# Fitting an antibody to the Tepsin ENTH domain

This site on the ENTH domain of mouse Tepsin, an AP-4 complex accessory subunit, poses a mixed chemical problem. Its helices and loops place tyrosines, prolines and leucine beside charged and hydroxyl-bearing residues, so a binder must cover greasy surface without stranding polar groups. Every structure and outcome here is computed, with nothing measured.

Target: RDRLSFLHRLPILLKGTSDDSIPCPGYLFEEIAKISHESLGSSQCLLEYLLNRLDSSSGHVKLKVLKILLYLCGHGSSSFLLILRRNSALIQEATAFSGPPDPLHGNSLYQKVRAAAQDLGSTLFSDAVPQPPS

Starting antibody Fv: VH: QVQLVQSGAEVKKPGSSVKVSCKASGGTFTDYDLSWVRQAPGQGLEYLGWINAYDGTAKYNEKFKGRVTITADKSTSTAYMELSSLRSEDTAVYYCARDEEDSIGGAGLEYWGQGTMVTVSS VL: DVVMTQSPLSLPVTLGQPASISCRSSQSLLLSPRINLLYWFQQRPGQSPRRLIYKASNRDSGVPDRFSGSGSGTDFTLKISRVEAEDVGVYYCMQAFQSPPTFGQGTKLEIK

Here is the predicted structure of the unmutated complex.
Amino acid sequence: RDRLSFLHRLPILLKGTSDDSIPCPGYLFEEIAKISHESLGSSQCLLEYLLNRLDSSSGHVKLKVLKILLYLCGHGSSSFLLILRRNSALIQEATAFSGPPDPLHGNSLYQKVRAAAQDLGSTLFSDAVPQPPS
Amino acid sequence: QVQLVQSGAEVKKPGSSVKVSCKASGGTFTDYDLSWVRQAPGQGLEYLGWINAYDGTAKYNEKFKGRVTITADKSTSTAYMELSSLRSEDTAVYYCARDEEDSIGGAGLEYWGQGTMVTVSS
Amino acid sequence: DVVMTQSPLSLPVTLGQPASISCRSSQSLLLSPRINLLYWFQQRPGQSPRRLIYKASNRDSGVPDRFSGSGSGTDFTLKISRVEAEDVGVYYCMQAFQSPPTFGQGTKLEIK
């Protein structure tokens, strides 16, 4: 139902999170945000997809996913943001992302991934729960 | 070092079409969205539309419904904007502009062409 | 469409004095706590627009440090700490949060 509807959207998600240096096209950000507004189930599927791609060893894929997640903070549904806050461990890991220098780009790609993750984290982690009573 | 060089001024009659070119250099053409913005004499800035240079997908401001066509030629690093059914109100300077580094879904318009004056008169 | 409203529309300033231009959007431009999709452009007489400030507060390379941007959400300000003769022109704010991008009306800065 929601998973079947979501599967029809996979081509735009694969295009937006491809393992190459070609950025996600601007128009795809809007199309991806629409998925988060369709239903709670669509938001769950979208997050599962994006987090699976974020777990990639590729800095290109990580950067694209993090930019999409940042866009969704401002354009996604409230349901999507709620489940994203609950599933933030991979975002925290991306703040320390590193690897061997990319032959074409050196360390700049890893720096961009870490910066995007930090920006996203400031949106998500700054809502830390109140200190518990003693 | 990024440069956007546009085609020269045009004088057109009402009802005709104009096609303005924008040649990009000093960067990777296919990595950036490219936008078109116009400015009528003594007026402000108005967004026409944009294109993703890699896949050729264009989006348009609804105001220009059906009159604007934006294309890109990757082999020459050149974008084109064609405006049809010209009216005197279309007299303006037309600018191309390139999106910013590290864009997130928006049109940062970091680099601008020199502008192309299009005059529509009978 | 997001409506961008600038004030003042005409800004005469004495050389060496500060100038301040306000920009208000009809909806929030906040993408995340540190990212507002708000941009400032300068258009000198007879020239193309030039970007001065990106994402509300970041100065572009080659822009003098007397220019600064601030604000968040719906209210933004461009400040020039000490106006110079070369600053004459029209200043535009623009939002890139929602398609289509939209511009303010422009603020014409002139030397008294």
């Amino acid at each position: 139902r929601d998973r079947l509807s979501f599967l029809h959207r996979l081509p735009i998600l694969l295009k937006g999170t491809s393992d190459d240096s070609i950025p996600c096209p601007g128009y795809l950000f809007e199309e991806i945000a629409k998925i988060s507004h369709e239903s709670l189930g669509s938001s769950q599927c979208l997050l599962e997809y994006l987090l699976n791609r974020l777990d990639s060893s590729s800095g290109h894929v990580k950067l694209k996913v993090l930019k999409i997640l940042l866009y969704l903070c401002g354009h996604g549904s409230s349901s999507f943001l709620l489940i994203l806050r609950r599933n933030s461990a991979l975002i925290q890991e991306a703040t320390a992302f590193s690897g061997p220098p990319d032959p074409l780009h050196g360390n700049s790609l890893y720096q961009k991934v870490r910066a995007a993750a930090q920006d996203l984290g400031s949106t998500l982690f700054s809502d830390a729960v109140p200190q518990p009573p003693s | 070092q990024v440069q956007l060089v546009q085609s020269g001024a045009e004088v057109k009659k009402p009802g005709s079409s104009v096609k303005v070119s924008c040649k990009a250099s000093g960067g990777t053409f296919t990595d950036y969205d490219l936008s078109w913005v116009r400015q009528a004499p003594g007026q402000g800035l108005e967004y026409l539309g944009w294109i993703n240079a890699y896949d050729g997908t264009a989006k348009y401001n609804e105001k220009f419904k059906g009159r604007v066509t934006i294309t890109a030629d990757k082999s020459t690093s050149t974008a084109y904007m064609e405006l049809s059914s010209l009216r005197s109100e279309d007299t303006a300077v037309y600018y191309c502009a390139r999106d910013e580094e590290d864009s997130i879904g928006g049109a940062g318009l970091e680099y601008w062409g020199q502008g192309t004056m299009v005059t529509v008169s009978s | 469409d997001v409506v961008m409203t600038q004030s003042p529309l005409s800004l005469p300033v004495t050389l060496g004095q500060p100038a301040s231009i306000s920009c208000r959007s009809s909806q929030s431009l906040l993408l995340s706590p540190r990212i507002n999709l708000l941009y400032w452009f300068q258009q000198r007489p007879g020239q193309s627009p030039r970007r001065l400030i990106y994402k509300a507060s970041n100065r572009d390379s080659g822009v003098p440090d007397r220019f600064s941007g601030s604000g968040s959400g719906t209210d933004f300000t461009l400040k020039i700490s000490r106006v110079e003769a070369e600053d004459v022109g029209v200043y535009y704010c623009m939002q890139a949060f929602q398609s289509p991008p939209t511009f303010g009306q422009g603020t014409k800065l002139e030397i008294k």

Numbering runs sequentially along each chain. Binder residues are marked VH or VL, and unmarked residues belong to Tepsin. Each variant is built on and compared with the template, the best design so far.

## 1. VH 31, VL 32 and VL 97

Changing VH Asp31 to Lys, VL Ser32 to His and VL Phe97 to Ser ranks far lower. VL His32 gains a hydrogen bond to Thr123, but VL Ser97 loses the ring's contact with Gly74 and His75, keeping only a backbone bond. VH Asp33 also loses its bond to the Gly26 backbone. Either loss could matter.

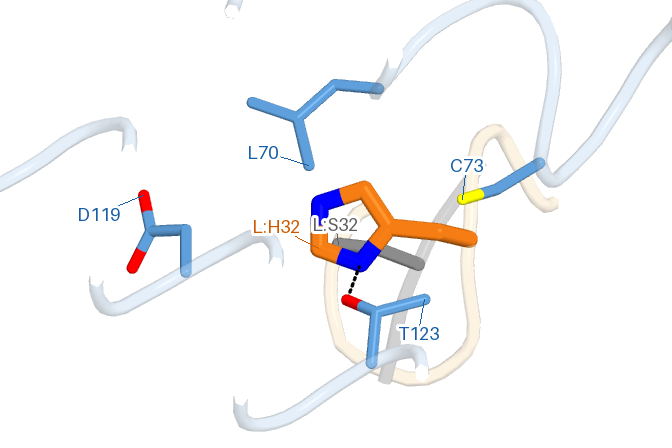
VL Ser32 (gray) to His (orange), with the target's Leu70, Cys73, Asp119 and Thr123 in blue. Here and below, any dashes link polar atoms that lie close in one sampled model; the text follows the consensus of the predictions, so the two can differ.

## 2. VH 105

VH Gly105 to Leu, alone, scores far below the template. Glycine lies lightly against Gly26, Phe29 and Tyr71. Leucine reaches Glu30 and Tyr71, but VH Asp102 loses its Lys112 salt bridge and VH Ile104 leaves Lys67. The added bulk probably displaces CDR-H3.

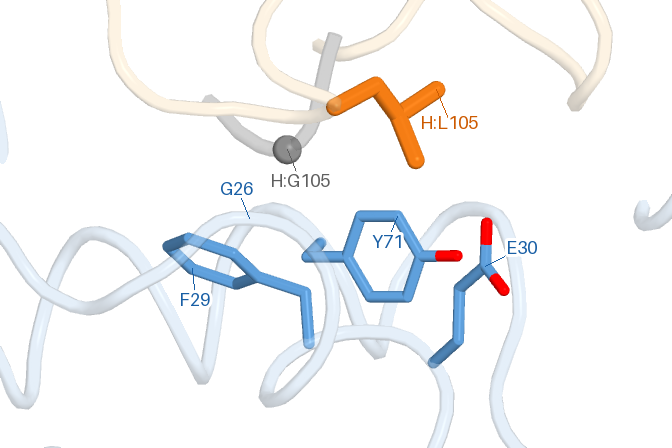
VH Gly105 to Leu beside Gly26, Phe29, Glu30 and Tyr71.

## 3. VH 105, VL 31 and VL 33

The calculation strongly disfavors VH Gly105 to Ser with VL Leu31 to Phe and VL Pro33 to Gln. In the template, VL Leu31 rests against Leu70 and Tyr71, and VL Pro33 against Ser122 and Thr123. The variant cannot be placed reliably, so contacts cannot explain the drop.

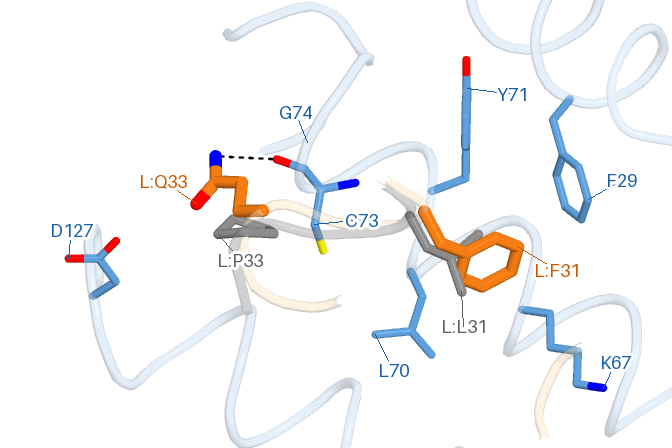
VL Leu31 to Phe and VL Pro33 to Gln near Leu70, Tyr71 and Asp127, with the old binder overlaid on the new pose.

## 4. VL 33

VL Pro33 to His is predicted to boost binding and joins the template. Histidine keeps the contacts with Ser122 and Thr123, adding a backbone hydrogen bond to Thr123 and a side-chain bond to Ser126. Proline has neither an amide hydrogen nor a polar side chain, so either feature could explain the gain on this hydroxyl-rich patch.

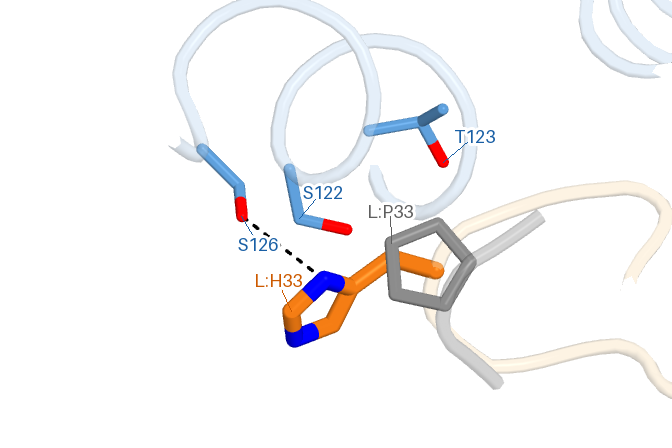
VL Pro33 to His with Ser122, Thr123 and Ser126.

## 5. VH 55, VH 103 and VL 31

Together, VH Asp55 to Gln, VH Ser103 to Pro and VL Leu31 to Met rank far worse. No trustworthy pose emerges. Glutamine removes the charge that pairs with Lys15, proline constrains CDR-H3, and methionine reshapes the side chain facing Leu70 and Tyr71, but their effects cannot be separated.

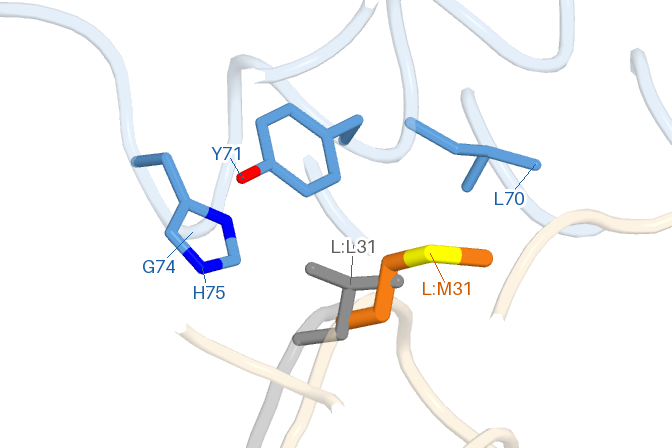
VL Leu31 to Met near Leu70, Tyr71, Gly74 and His75.

## 6. VH 57

VH Thr57 to Val ranks about level and is not kept. Valine, similar in shape, still touches Tyr27 but cannot hydrogen-bond to it, suggesting that the threonine hydroxyl contributes little.

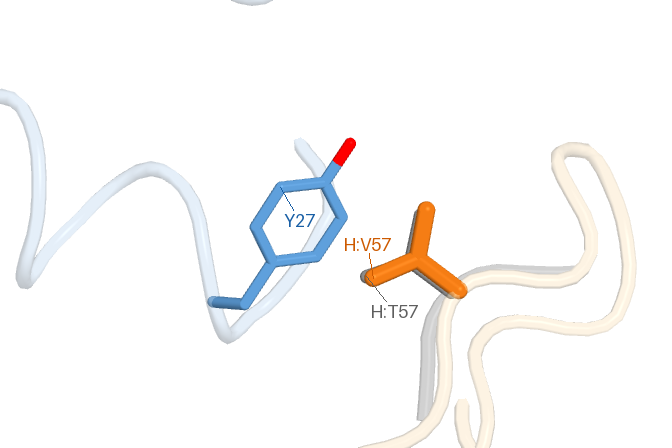
VH Thr57 to Val beside Tyr27.

## 7. VH 52, VH 56 and VL 98

Combining VH Asn52 to Tyr, VH Gly56 to Asp and VL Gln98 to Arg ranks higher, and all three carry forward. VH Tyr52 adds Lys15 to its Pro25 and Tyr27 contacts, VL Arg98 grazes His75, and VH Asp56 has no steady partner. VH Lys59 gains a salt bridge to Glu30 as VH Asp55 loses its bridge to Lys15. No single substitution can take the credit.

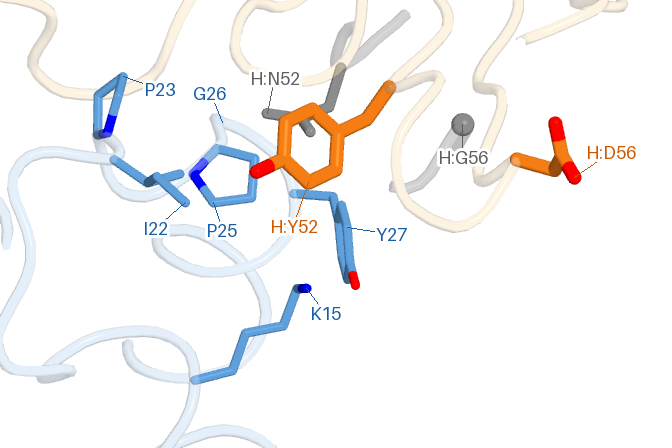
VH Asn52 to Tyr and VH Gly56 to Asp near Lys15, Pro25 and Tyr27.

## 8. VH 57, VH 102 and VL 32

VH Thr57 to His, VH Asp102 to Trp and VL Ser32 to His are predicted to diminish binding sharply. VH His57 stays against Tyr27. Tryptophan trades the Lys67 salt bridge for contact with Leu63, Lys67 and Lys112, while VL His32 gives up a hydrogen bond to Asp119, bonds to the Thr123 backbone and reaches Cys73, Leu81 and Leu124. Extra surface apparently fails to repay the lost polar pairings.

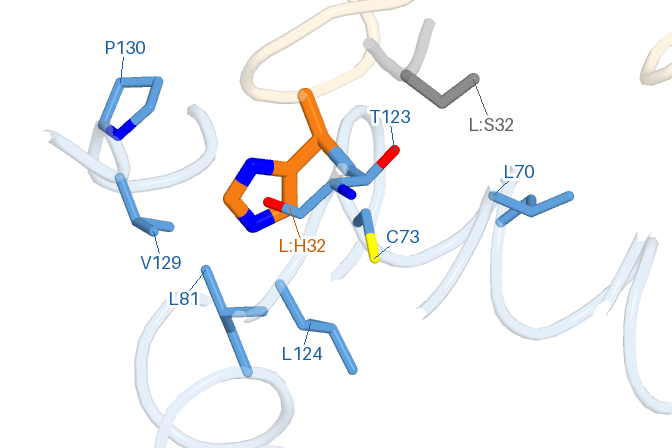
VL Ser32 to His among Cys73, Leu81, Thr123, Leu124 and Val129.

## 9. VH 57

With VH Thr57 to Glu, the ranking hardly moves and the template stands. Contact with Tyr27 persists. VH Asp55 regains its Lys15 salt bridge while VH Lys59 loses its bridge to Glu30, possibly an even trade.

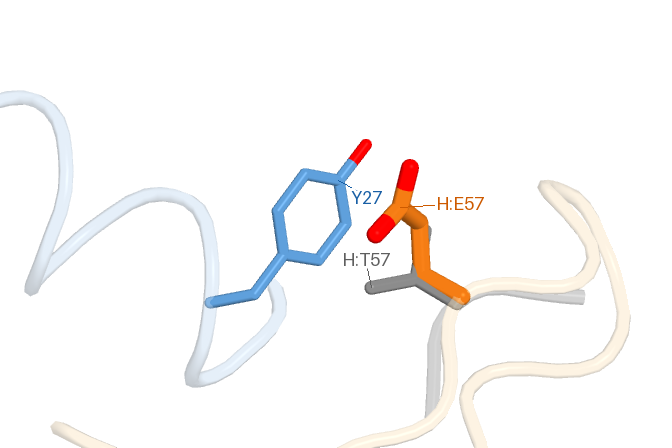
VH Thr57 to Glu beside Tyr27.

## 10. VH 52, VH 56 and VL 33

Returning VH Tyr52 to Asn, VH Asp56 to Gly and VL His33 to Pro ranks lower. VH Asn52 no longer reaches Lys15, and VH 56 remains off the target. Proline forfeits hydrogen bonds to Asp119, Ser122 and Thr123, a plausible cause that this variant does not isolate.

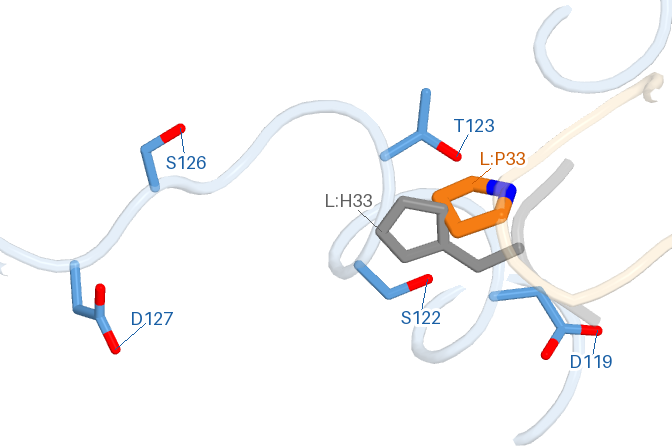
VL His33 to Pro with Asp119, Ser122 and Thr123.

## 11. VH 108, VL 33 and VL 35

VH Gly108 to Ser, VL His33 to Ala and VL Ile35 to Thr roughly tie with the template, which stays. Alanine loses the Ser122 hydrogen bonds but retains backbone bonds to Asp119 and Thr123, hinting that the backbone matters more than the ring. A new bond from VL Thr35 to Asp119 could also compensate. VH Ser108 makes no lasting contact.

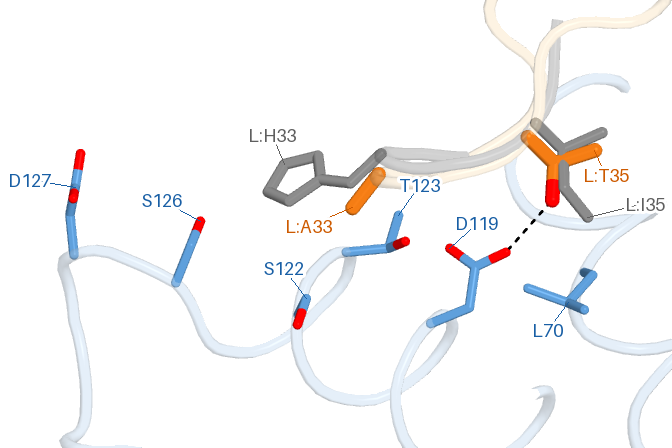
VL His33 to Ala and VL Ile35 to Thr near Asp119, Ser122 and Thr123.

## 12. VH 57, VL 30 and VL 33

A variant with VH Thr57 to Val, VL Leu30 to Arg and VL His33 to Ala scores slightly above the template and replaces it. Valine keeps the Tyr27 contact, alanine keeps the backbone bonds, and arginine, like leucine, has no steady partner. VH Asp55 again pairs with Lys15 as VH Lys59 loses its Glu30 bridge. These contacts do not clearly explain the small gain.

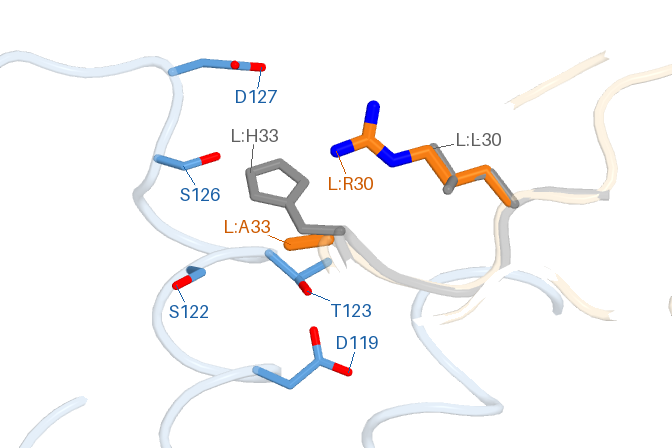
VL His33 to Ala and VL Leu30 to Arg, shown with Asp119, Ser122 and Thr123.

## 13. VH 50, VH 57 and VH 105

Changing VH Trp50 to His, VH Val57 to Leu and VH Gly105 to Met ranks much worse. VH 50 loses a marginal touch on Tyr27, which VH Leu57 still contacts. Methionine leans on Tyr71, while VH Ile104 leaves Phe29 and VH Asp33 loses its Gly26 bond. As in variant 2, crowding at VH 105 is the likely problem.

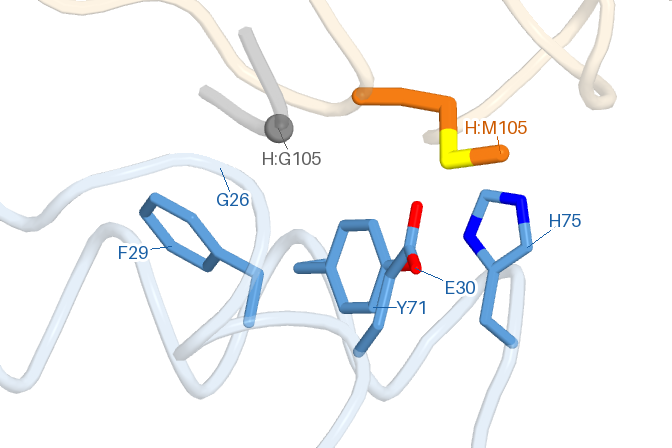
VH Gly105 to Met among Gly26, Phe29, Glu30 and Tyr71.

## 14. VH 33, VL 31 and VL 33

VH Asp33 to Ile, VL Leu31 to Phe and VL Ala33 to Ser are heavily disfavored by the calculation. The pose is too uncertain to interpret. Chemically, an isoleucine side chain cannot replace aspartate's hydrogen bond to Gly26, and phenylalanine may fit Leu70 and Tyr71 less well than leucine.

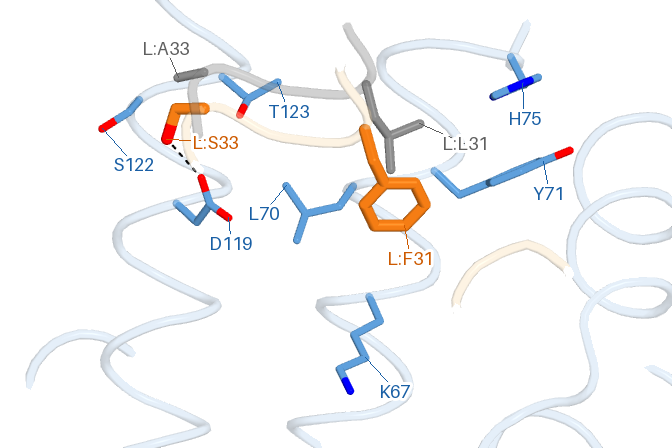
VL Ala33 to Ser and VL Leu31 to Phe near Leu70, Tyr71, Asp119 and Thr123.

## 15. VH 52, VH 57 and VL 33

Reverting VH Tyr52 to Asn, VH Val57 to Thr and VL Ala33 to Pro scores below the template. VH Asn52 loses Tyr27, while VH Thr57 retains it. Proline again lacks the backbone bonds to Asp119 and Thr123, and VL Leu31 comes away from Leu70 and Tyr71, suggesting a shift in CDR-L1.

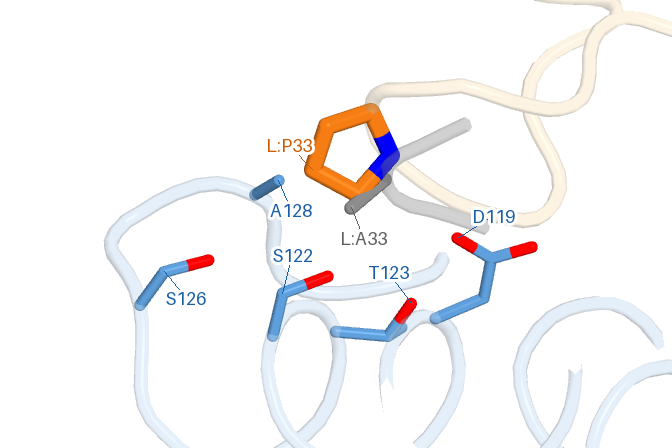
VL Ala33 to Pro with Asp119, Ser122, Thr123 and Ala128.

## 16. VH 50, VH 57 and VH 103

VH Trp50 to Asn, VH Val57 to Met and VH Ser103 to Glu leave the ranking essentially unchanged and are not adopted. Methionine maintains the Tyr27 contact, the lost tryptophan only brushes that residue, and VH 103 stays peripheral. This tolerance at VH 50 and VH 57 further implicates VH 105 in variant 13.

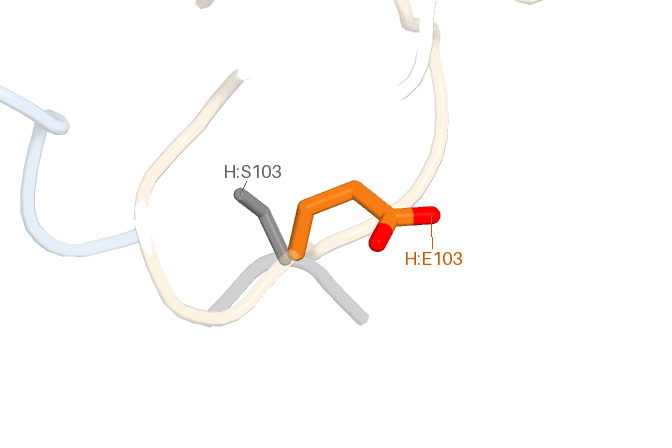
Close-up of VH Ser103 to Glu, with no target residue near enough to draw.

## 17. VH 106, VL 35 and VL 98

After VH Gly106 to Ala, VL Ile35 to Thr and VL Arg98 to Gln, the design ranks on a par with the template, which is retained. Glancing contacts with Gly26 and His75 disappear. VL Thr35 hydrogen-bonds to Asp119, again without a net gain, perhaps because it merely replaces a bond to water.

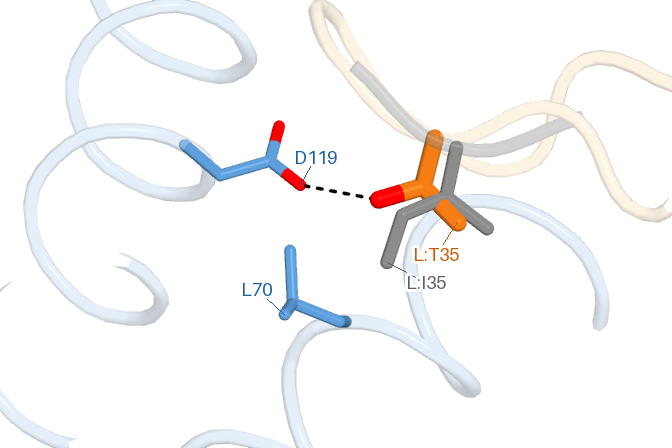
VL Ile35 to Thr beside Leu70 and Asp119.

## 18. VH 52

On its own, VH Tyr52 to Asn scores about the same, and tyrosine stays. Both residues contact Pro25 and Tyr27. The ring therefore looks dispensable here, making VL Pro33 the likelier cause of the drops in variants 10 and 15.

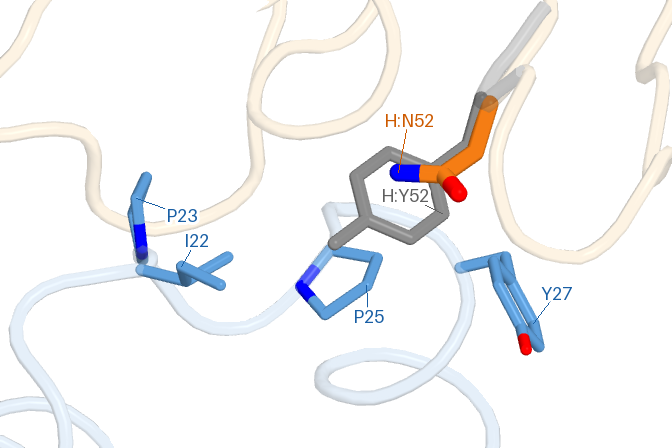
VH Tyr52 to Asn near Ile22, Pro23, Pro25 and Tyr27.

## The final design and what this target wants

Variant 12 is the overall best, ranking far above the start with a confidently predicted interface. It carries VH Tyr52, VH Asp56, VH Val57, VL Arg30, VL Ala33 and VL Arg98.

Final Fv: VH: QVQLVQSGAEVKKPGSSVKVSCKASGGTFTDYDLSWVRQAPGQGLEYLGWIYAYDDVAKYNEKFKGRVTITADKSTSTAYMELSSLRSEDTAVYYCARDEEDSIGGAGLEYWGQGTMVTVSS VL: DVVMTQSPLSLPVTLGQPASISCRSSQSLRLSARINLLYWFQQRPGQSPRRLIYKASNRDSGVPDRFSGSGSGTDFTLKISRVEAEDVGVYYCMQAFRSPPTFGQGTKLEIK

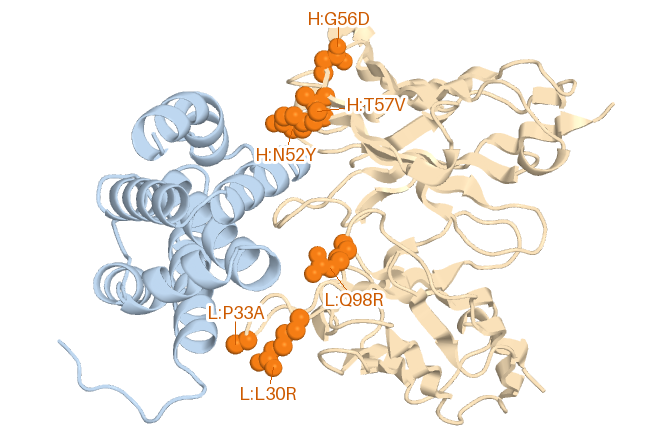
The final complex, with Tepsin pale blue, the binder pale orange and side chains that differ from the start as orange spheres.

The predictions most clearly favor two features, each supported by a single substitution. One is a non-proline residue at VL 33, such as alanine or histidine, whose backbone can bond to Asp119 and Thr123. The other is glycine at VH 105, where added bulk appears to dislodge neighboring contacts.

They also favor keeping the hydrophobic contacts: VH Ile104 against Phe29 and Tyr71, VL Leu31 against Leu70 and Tyr71, and VL Phe97 against Gly74 and His75. Around these sit matched polar groups, with aspartates at VH 33, VH 55 and VH 102 for the Gly26 backbone, Lys15 and Lys67 respectively, and a small serine at VL 32 for Asp119. This evidence is weaker, since VH Ile104 is never varied and the others change only in combinations.

VH 57 accepts varied side chains against Tyr27, and VH 52 takes asparagine or tyrosine. The calculations argue against proline at VL 33, bulk at VH 105, and trading matched polar groups for larger side chains that merely touch more of the target.